Design review of a minibinder against a Frankiaceae polyketide cyclase

The chemical problem at this site was how to cover greasy side chains that lay among charged ones. The target, a Frankiaceae protein of the polyketide cyclase / dehydrase and lipid transport family, presented strands where aromatic and aliphatic residues mixed with acids and arginines, with lysines on a neighbouring helix. A binder had to pack against this surface while accommodating charges of both signs.

Target sequence: MSPSPVQIDLIDEVFLAADPAVVSAAVHEPALWRALWPDLDLSVFQDRDTAGLRFTVTGALVGTSEIWLEPWGDGVVVHVFLRADATRRGQPAQVHQLRPRVAARWAKRRSLHTKRQLNALKDVLEAGREPGEPAAQPARPAAPAGPAMQPAGPAAPQASSIGSLGRPARR

The starting binder had 71 residues, arranged as an N-terminal loop and two helices: MPYYDWRSDERYREYREERKILFALERLIDELKFLYKRSGGDRELGRIIEILEVIFDDLEDEIYNRYFGRR

Folding the sequences together gives this model.
Amino acid sequence: MSPSPVQIDLIDEVFLAADPAVVSAAVHEPALWRALWPDLDLSVFQDRDTAGLRFTVTGALVGTSEIWLEPWGDGVVVHVFLRADATRRGQPAQVHQLRPRVAARWAKRRSLHTKRQLNALKDVLEAGREPGEPAAQPARPAAPAGPAMQPAGPAAPQASSIGSLGRPARR
Amino acid sequence: MPYYDWRSDERYREYREERKILFALERLIDELKFLYKRSGGDRELGRIIEILEVIFDDLEDEIYNRYFGRR
């Protein structure tokens, strides 16, 4: 029932007022993985499409990670899991046992970094959304604009870090 | 290292149920940030948002630690 112990065992979440397909596209970008885990190499062992991805992890840590996308209200909760041990000199076959206080300090630092990156993703994906509007929709890949289509509108007004917000539509 | 599916873990499921209040608080903060933007950066709204973000962080840590221990 309980998981095998690991030195770094993290769960982080954020809510995004965005369509699951939009969120799925964002988390499939390797640039996001590099932002979340800049010292790790990730290899996808299961691609779950709009439910997320599962990775094997090597580099500074060895183990597994996952991005799980859970539909919630008019948006998506992004869950980020990391279960891993430290490695000696980045060698995945050489686990380095951290002292508990060192492991706790590294875990806290990683969690804060992960949360910052998830909040940055939130700001990007919620840009231009008004409260009460539907969650952001994926761009239409194949439909040409018809003659009756509106021209591309101006970008949404830019906002400060505090003013860059969307609100999920109710029910 | 073998993959562990947290979704099947009883303790994680209990954590998720309790964590739902944080999703509701996060949505409230999102709405306040939108009002802050529309107000042109109203100072009192900015202060309220900062306070709620501190409360959110503290409550998030408290709920997490209840189920998984200090991180």
């Amino acid at each position: 029932m309980s998981p095998s112990p690991v030195q770094i065992d993290l769960i982080d979440e954020v809510f995004l007022a965005a369509d699951p397909a939009v969120v799925s596209a964002a988390v499939h970008e390797p640039a996001l993985w590099r932002a979340l885990w800049p010292d790790l190499d990730l290899s996808v062992f299961q691609d779950r499409d709009t439910a997320g991805l599962r990775f094997t992890v090597t580099g500074a840590l060895v183990g597994t990670s996952e991005i799980w996308l859970e539909p919630w209200g008019d948006g998506v909760v992004v869950h980020v899991f990391l279960r891993a041990d430290a490695t000696r000199r980045g060698q995945p076959a050489q686990v380095h046992q951290l002292r508990p206080r060192v492991a706790a300090r590294w875990a806290k630092r990683r969690s804060l970094h992960t949360k910052r990156q998830l909040n940055a993703l939130k700001d990007v994906l919620e840009a231009g959304r008004e409260p009460g509007e539907p969650a952001a929709q994926p761009a239409r890949p194949a439909a040409p604009a018809g003659p009756a289509m509106q021209p591309a509108g101006p970008a949404a007004p830019q906002a400060s870090s505090i003013g860059s917000l969307g609100r999920p539509a109710r029910r | 290292m073998p993959y562990y599916d947290w979704r099947s873990d009883e303790r994680y499921r209990e954590y998720r149920e309790e964590r739902k209040i944080l999703f509701a608080l996060e949505r409230l903060i999102d709405e306040l940030k939108f009002l802050y933007k529309r107000s042109g950066g109203d100072r009192e709204l900015g202060r309220i948002i900062e306070i709620l973000e501190v409360i959110f962080d503290d409550l998030e840590d408290e709920i997490y630690n209840r189920y998984f221990g200090r991180r």

All structures and outcomes here were computed, with the effect of each substitution inferred from a prediction of the complex and never measured. Each step was compared with the baseline, meaning the best design up to that point.

Step 1. K33M replaced a lysine on the binder's first helix that had rested against Ile162 and Leu165 in the target's C-terminal tail. With this substitution, the binder was predicted to bind about equally well, and the baseline stood. The pose shifted, Met33 packed on target Pro168, and binder Asp30 gained a salt bridge to target Arg167. One set of tail contacts seemed simply to have been traded for another.

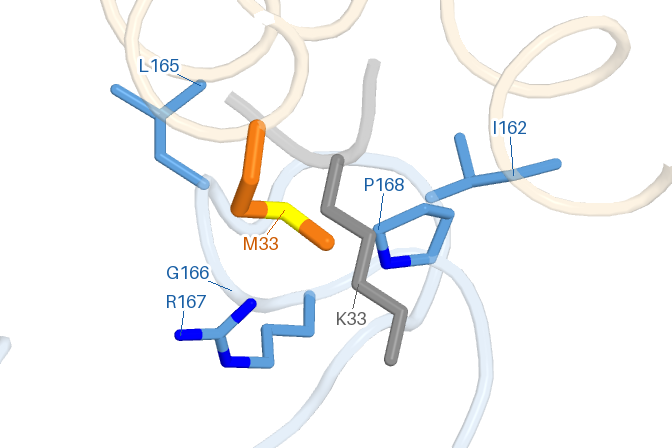
K33M near target Ile162, Leu165, Arg167 and Pro168, with the old side chain in gray, the new one in orange and target residues in blue. Throughout, dashed lines are the polar contacts of just the one model drawn; only those that persist from model to model count as bonds in the text.

Step 2. R19M changed a first-helix arginine that had packed against and formed a salt bridge with target Glu13, while lying close to the positive charge of target Lys115. Predicted binding went up, and R19M entered the baseline. In the shifted pose, Met19 only grazed Glu13. Methionine kept a long, flexible side chain without the charge, so relief from repulsion by Lys115 may have outweighed the lost salt bridge.

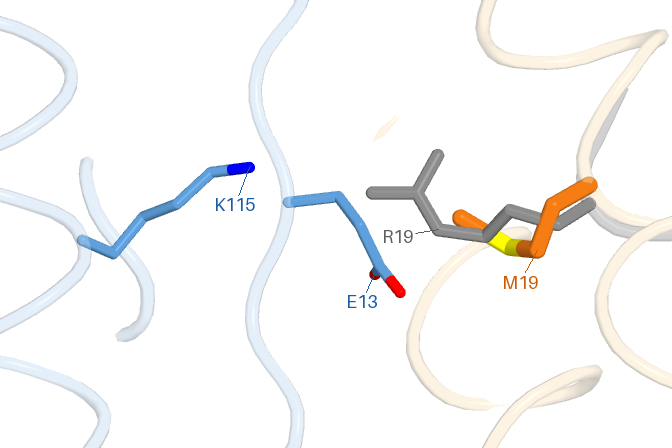
R19M beside target Glu13 and Lys115.

Step 3. Y36R altered a first-helix tyrosine that had no stable contact with the target in this baseline. The substitution made modelled binding essentially no different and was not kept. Arg36 found no lasting partner either. As the pose moved, binder Glu31 gained a hydrogen bond to the backbone of target Gly132, while binder Tyr64 left target Ile11. Position 36 appeared to lie outside the working interface.

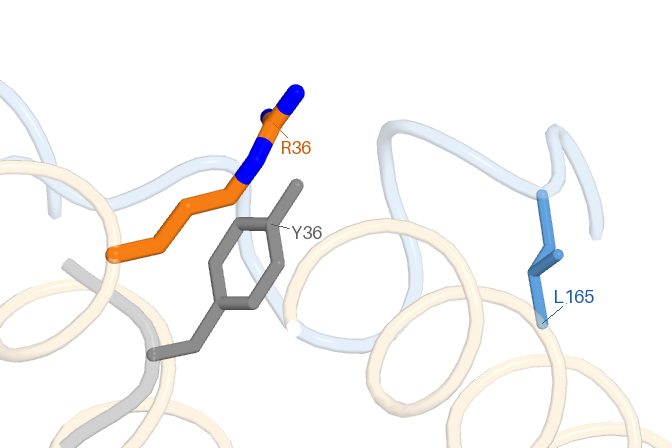
Y36R with target Leu165.

Step 4. D9E added one methylene to an aspartate in the binder's N-terminal loop, which had only brushed target Met1 and Pro3. This version was predicted to bind more loosely and was set aside. Glu9 lightly touched target Ser2, and the pose moved. Binder Tyr4 lost its hydrogen bond to the backbone of target Met1, and binder Trp6 came off target Pro3. Since the charge was unchanged, the short aspartate may have mattered for shaping the loop just ahead of the first helix.

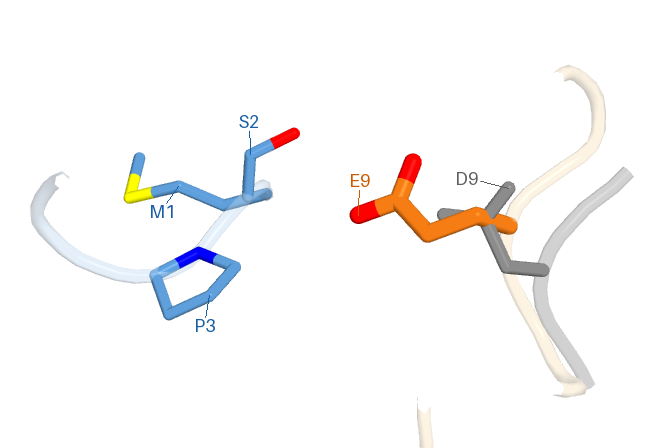
D9E near target Met1, Ser2 and Pro3.

Step 5. D9I put a branched hydrophobic residue in place of the same lightly contacting aspartate. With isoleucine there, the binder was expected to bind far worse, and Asp9 stayed. Ile9 scarcely reached target Pro3, and in the altered pose binder Trp6 lost its packing on both Pro3 and Ile11 of the target. Aspartate often caps the start of a helix by hydrogen bonding to the backbone, which glutamate does less well and isoleucine cannot do. Such a role would fit both results, though it remained an inference.

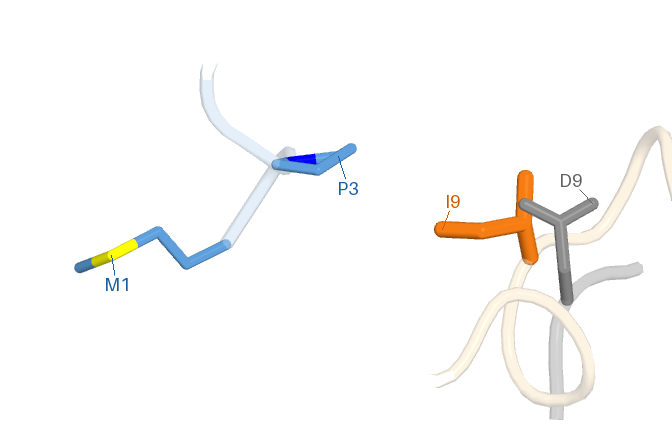
D9I near target Met1 and Pro3.

Step 6. E26K reversed the charge of a first-helix glutamate that had packed on target Val14 and Phe15 and hydrogen bonded to the Phe15 backbone. Binding went down in the prediction, so Glu26 was retained. Lys26 held no consistent contact, the pose shifted, and binder Phe34 lost its packing on target Arg129. Lysine could not accept a backbone hydrogen bond as the carboxylate had, and it probably sat poorly near target Lys122.

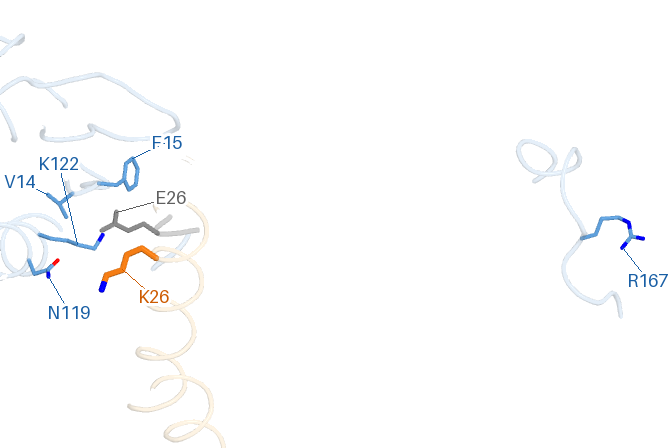
E26K with target Val14, Phe15, Asn119 and Lys122.

Step 7. F23L removed a first-helix aromatic ring that had lain across target Glu13, Trp72 and Val77. It made predicted binding weaker and was dropped. Leu23 still reached Trp72 and Val77 but no longer Glu13. In the new pose, binder Met19 packed on Glu13 and binder Lys20 on Trp72, while binder Arg27 and Phe34 lost contacts. Hydrophobicity alone seemed insufficient here, with the broad ring probably covering the patch better than leucine could.

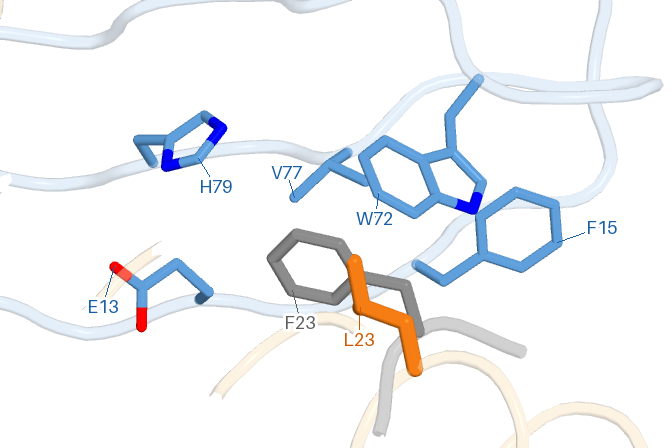
F23L among target Glu13, Phe15, Trp72, Val77 and His79.

Step 8. E53R reversed a charge on the binder's second helix, where the glutamate had no regular partner on the target. The variant was predicted to bind much like the baseline, which stayed in place. The pose moved, but Arg53 was no more engaged than Glu53 had been. With neither side chain held against the target, the sign of the charge apparently mattered little.

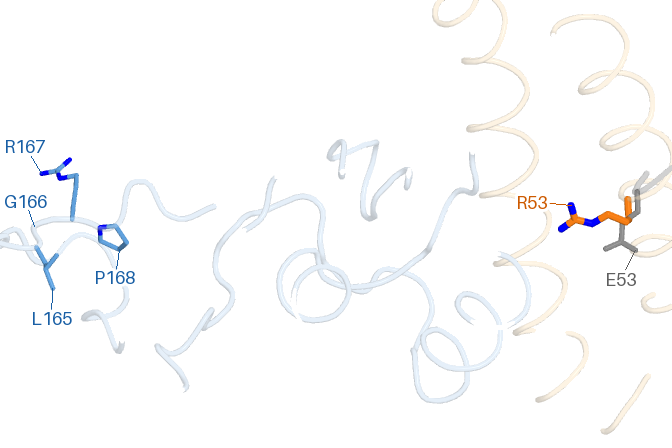
E53R with the target tail from Leu165 to Pro168.

Step 9. Y3R replaced a tyrosine in the binder's N-terminal loop that had packed on target Phe45, Arg54 and Glu66 and hydrogen bonded to the last two. With arginine there, modelled binding was far worse, and the substitution was discarded. Arg3 kept only the Phe45 contact. The pose shifted, binder Met1 came away from target Val6 and Gly63, and binder Tyr4 lost its backbone hydrogen bond to the target. Removing the ring and placing a positive charge near Arg54 probably loosened the whole end of the loop.

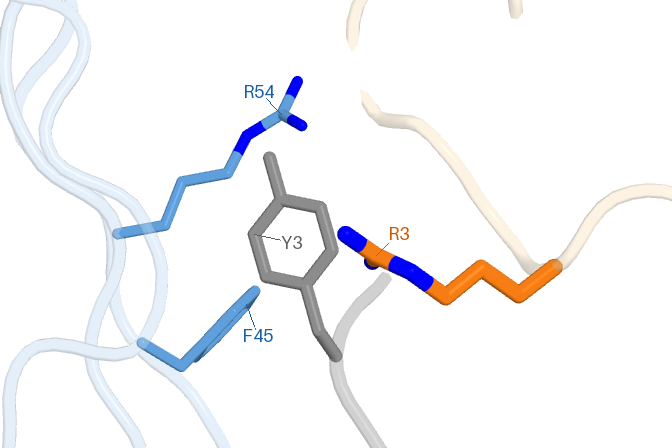
Y3R beside target Phe45 and Arg54, with the old binder laid onto the new pose.

Step 10. E50R changed another second-helix glutamate that lacked a persistent target contact. Computed binding stayed about where it was, and so did the baseline. Arg50 just skimmed target Leu165, and binder Phe34 left target Arg129 as the pose shifted. Like position 53, this one seemed too peripheral for its charge to count.

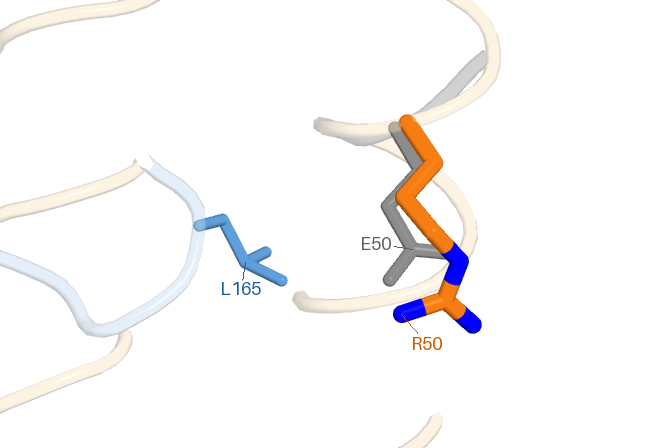
E50R near target Leu165.

Step 11. F68R exchanged a phenylalanine near the end of the second helix, which had packed on target Ile11. The substitution made predicted binding weaker and was not carried forward. Arg68 did not settle on the target. In the shifted pose, binder Lys20 gained a salt bridge to target Glu70, but binder Arg7 lost its bridge to target Glu66 and binder Glu26 lost its hold on target Phe15. A charged side chain was likely a poor cover for the nonpolar Ile11.

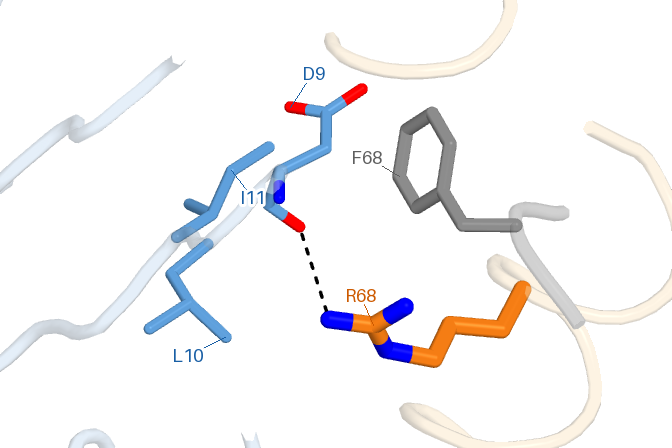
F68R beside target Asp9, Leu10 and Ile11.

Step 12. E31N put a shorter, neutral amide in place of a first-helix glutamate that had formed a salt bridge with target Arg129. This binder was predicted to bind more tightly, making R19M/E31N the baseline. Asn31 made only slight contact with target Gly132, and the pose rearranged. Binder Tyr12 gained a hydrogen bond to target Glu13, and binder Lys20 engaged target Glu70 and Trp72. Losses included the hydrogen bond from binder Glu26 to the target Phe15 backbone and the bridge from binder Asp30 to target Lys122. The gain may have come from reseating the helix, since the contacts of Asn31 itself did not explain it.

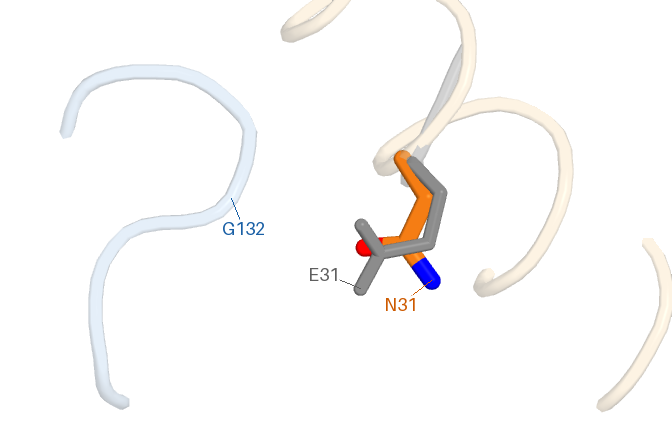
E31N near target Gly132, with the old binder laid onto the new pose.

Step 13. Y3D placed a short acid at the loop position where tyrosine still packed on target Phe45, Arg54 and Glu66. With it, the binder was expected to bind worse, and Tyr3 was kept. Asp3 formed no lasting contact. The pose shifted and the backbone of binder Tyr4 gained a hydrogen bond to Arg54, but binder Met1 lost target Val6, Gly63 and Ala84. Both charges had now fared badly, which suggested that the missing ring was the shared problem.

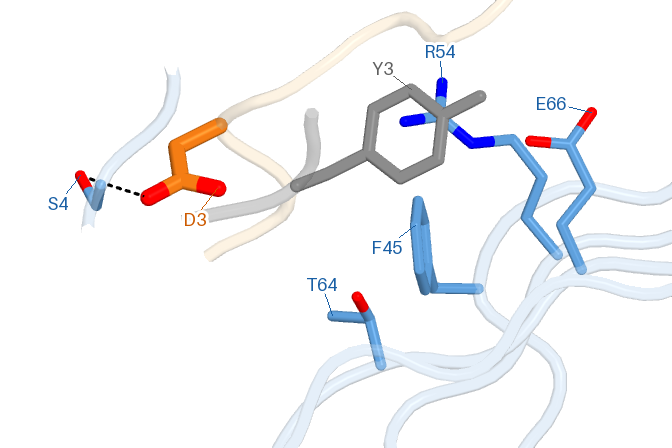
Y3D with target Phe45, Arg54, Thr64 and Glu66.

Step 14. Y3F removed only the hydroxyl of that tyrosine, the group able to hydrogen bond with target Arg54 and Glu66. Predicted binding held about level, and the baseline kept its tyrosine. Phe3 packed on target Phe45, Arg54, Thr64 and Glu66, while binder Asp5 gained a salt bridge to Arg54. The ring therefore appeared to do most of the work, although the new bridge may have offset the lost hydrogen bonds.

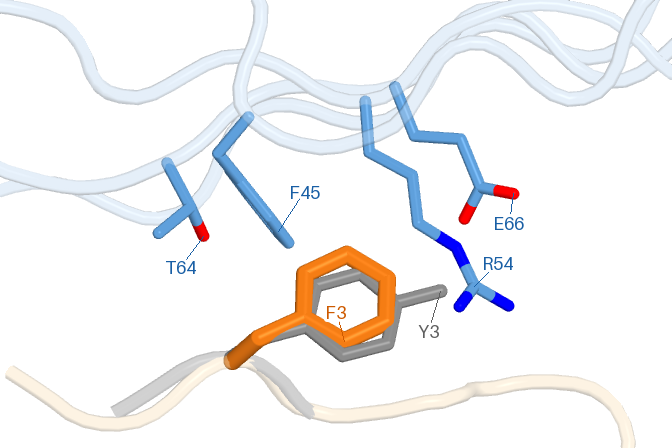
Y3F against target Phe45, Arg54, Thr64 and Glu66.

Step 15. K20N shortened and neutralised a first-helix lysine that had formed a salt bridge with target Glu70 and packed on target Trp72. It made modelled binding weaker, so Lys20 remained. Asn20 still touched Trp72, but the bridge was gone. Binder Ala24 also left Trp72, and binder Phe23 left target Val14. Lysine probably suited this spot because its chain could lie along the indole while its charged tip reached the acid.

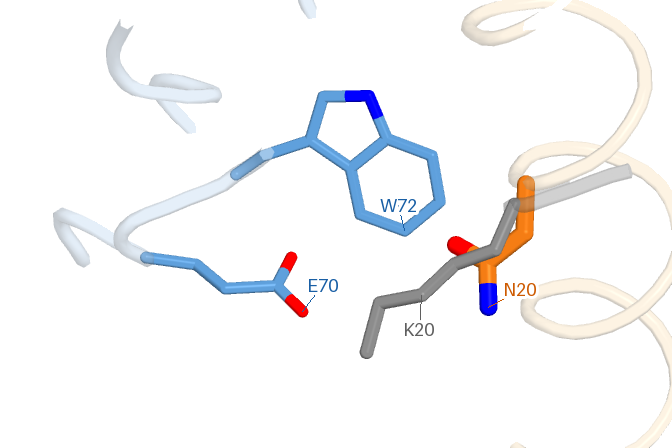
K20N beside target Glu70 and Trp72.

Step 16. Y3R was tried again, now on the R19M/E31N baseline, where Tyr3 contacted target Phe45, Arg54 and Glu66. The variant was predicted to bind far more loosely and was rejected. Arg3 had no stable contact at all, and binder Met1 lost target Val6, Gly63 and Ala84. The same result on two backgrounds supported the view that an aromatic residue here anchored the loop.

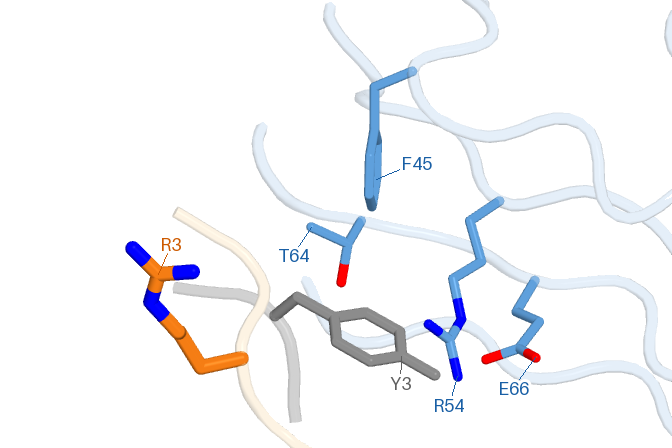
Y3R with target Phe45, Arg54, Thr64 and Glu66.

The best design overall was R19M/E31N, whose interface was modelled with confidence and whose predicted binding was far better than that of the starting binder.

Final sequence: MPYYDWRSDERYREYREEMKILFALERLIDNLKFLYKRSGGDRELGRIIEILEVIFDDLEDEIYNRYFGRR

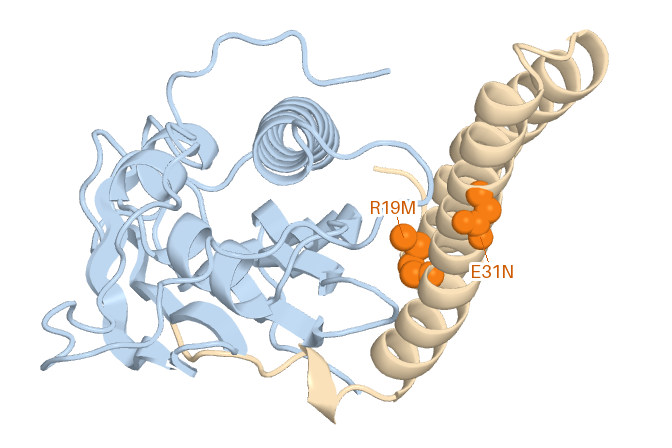
The final complex, with the target in pale blue, the binder in pale orange and the side chains that differ from the start as orange spheres.

For this target, the predictions favored aromatic packing at three binder positions: tyrosine or phenylalanine at 3 against target Phe45, Arg54 and Glu66, phenylalanine at 23 over target Trp72 and Val77, and phenylalanine at 68 on target Ile11. Binder Trp6 and Tyr12 also packed on target Ile11 and Phe81, but were never varied. Among the charged residues, the predictions favored binder Lys20 reaching target Glu70, binder Glu26 beside target Phe15 and Lys122, and the short Asp9 in the binder's loop. Neutral residues were preferred at 19 and 31, even though each displaced a salt bridge.

The changes to avoid, by these predictions, were charged residues in place of the rings at 3 and 68, leucine at 23, lysine at 26, asparagine at 20, and glutamate or isoleucine at 9. The substitutions tried at binder positions 33, 36, 50 and 53, toward the target's tail, made little predicted difference.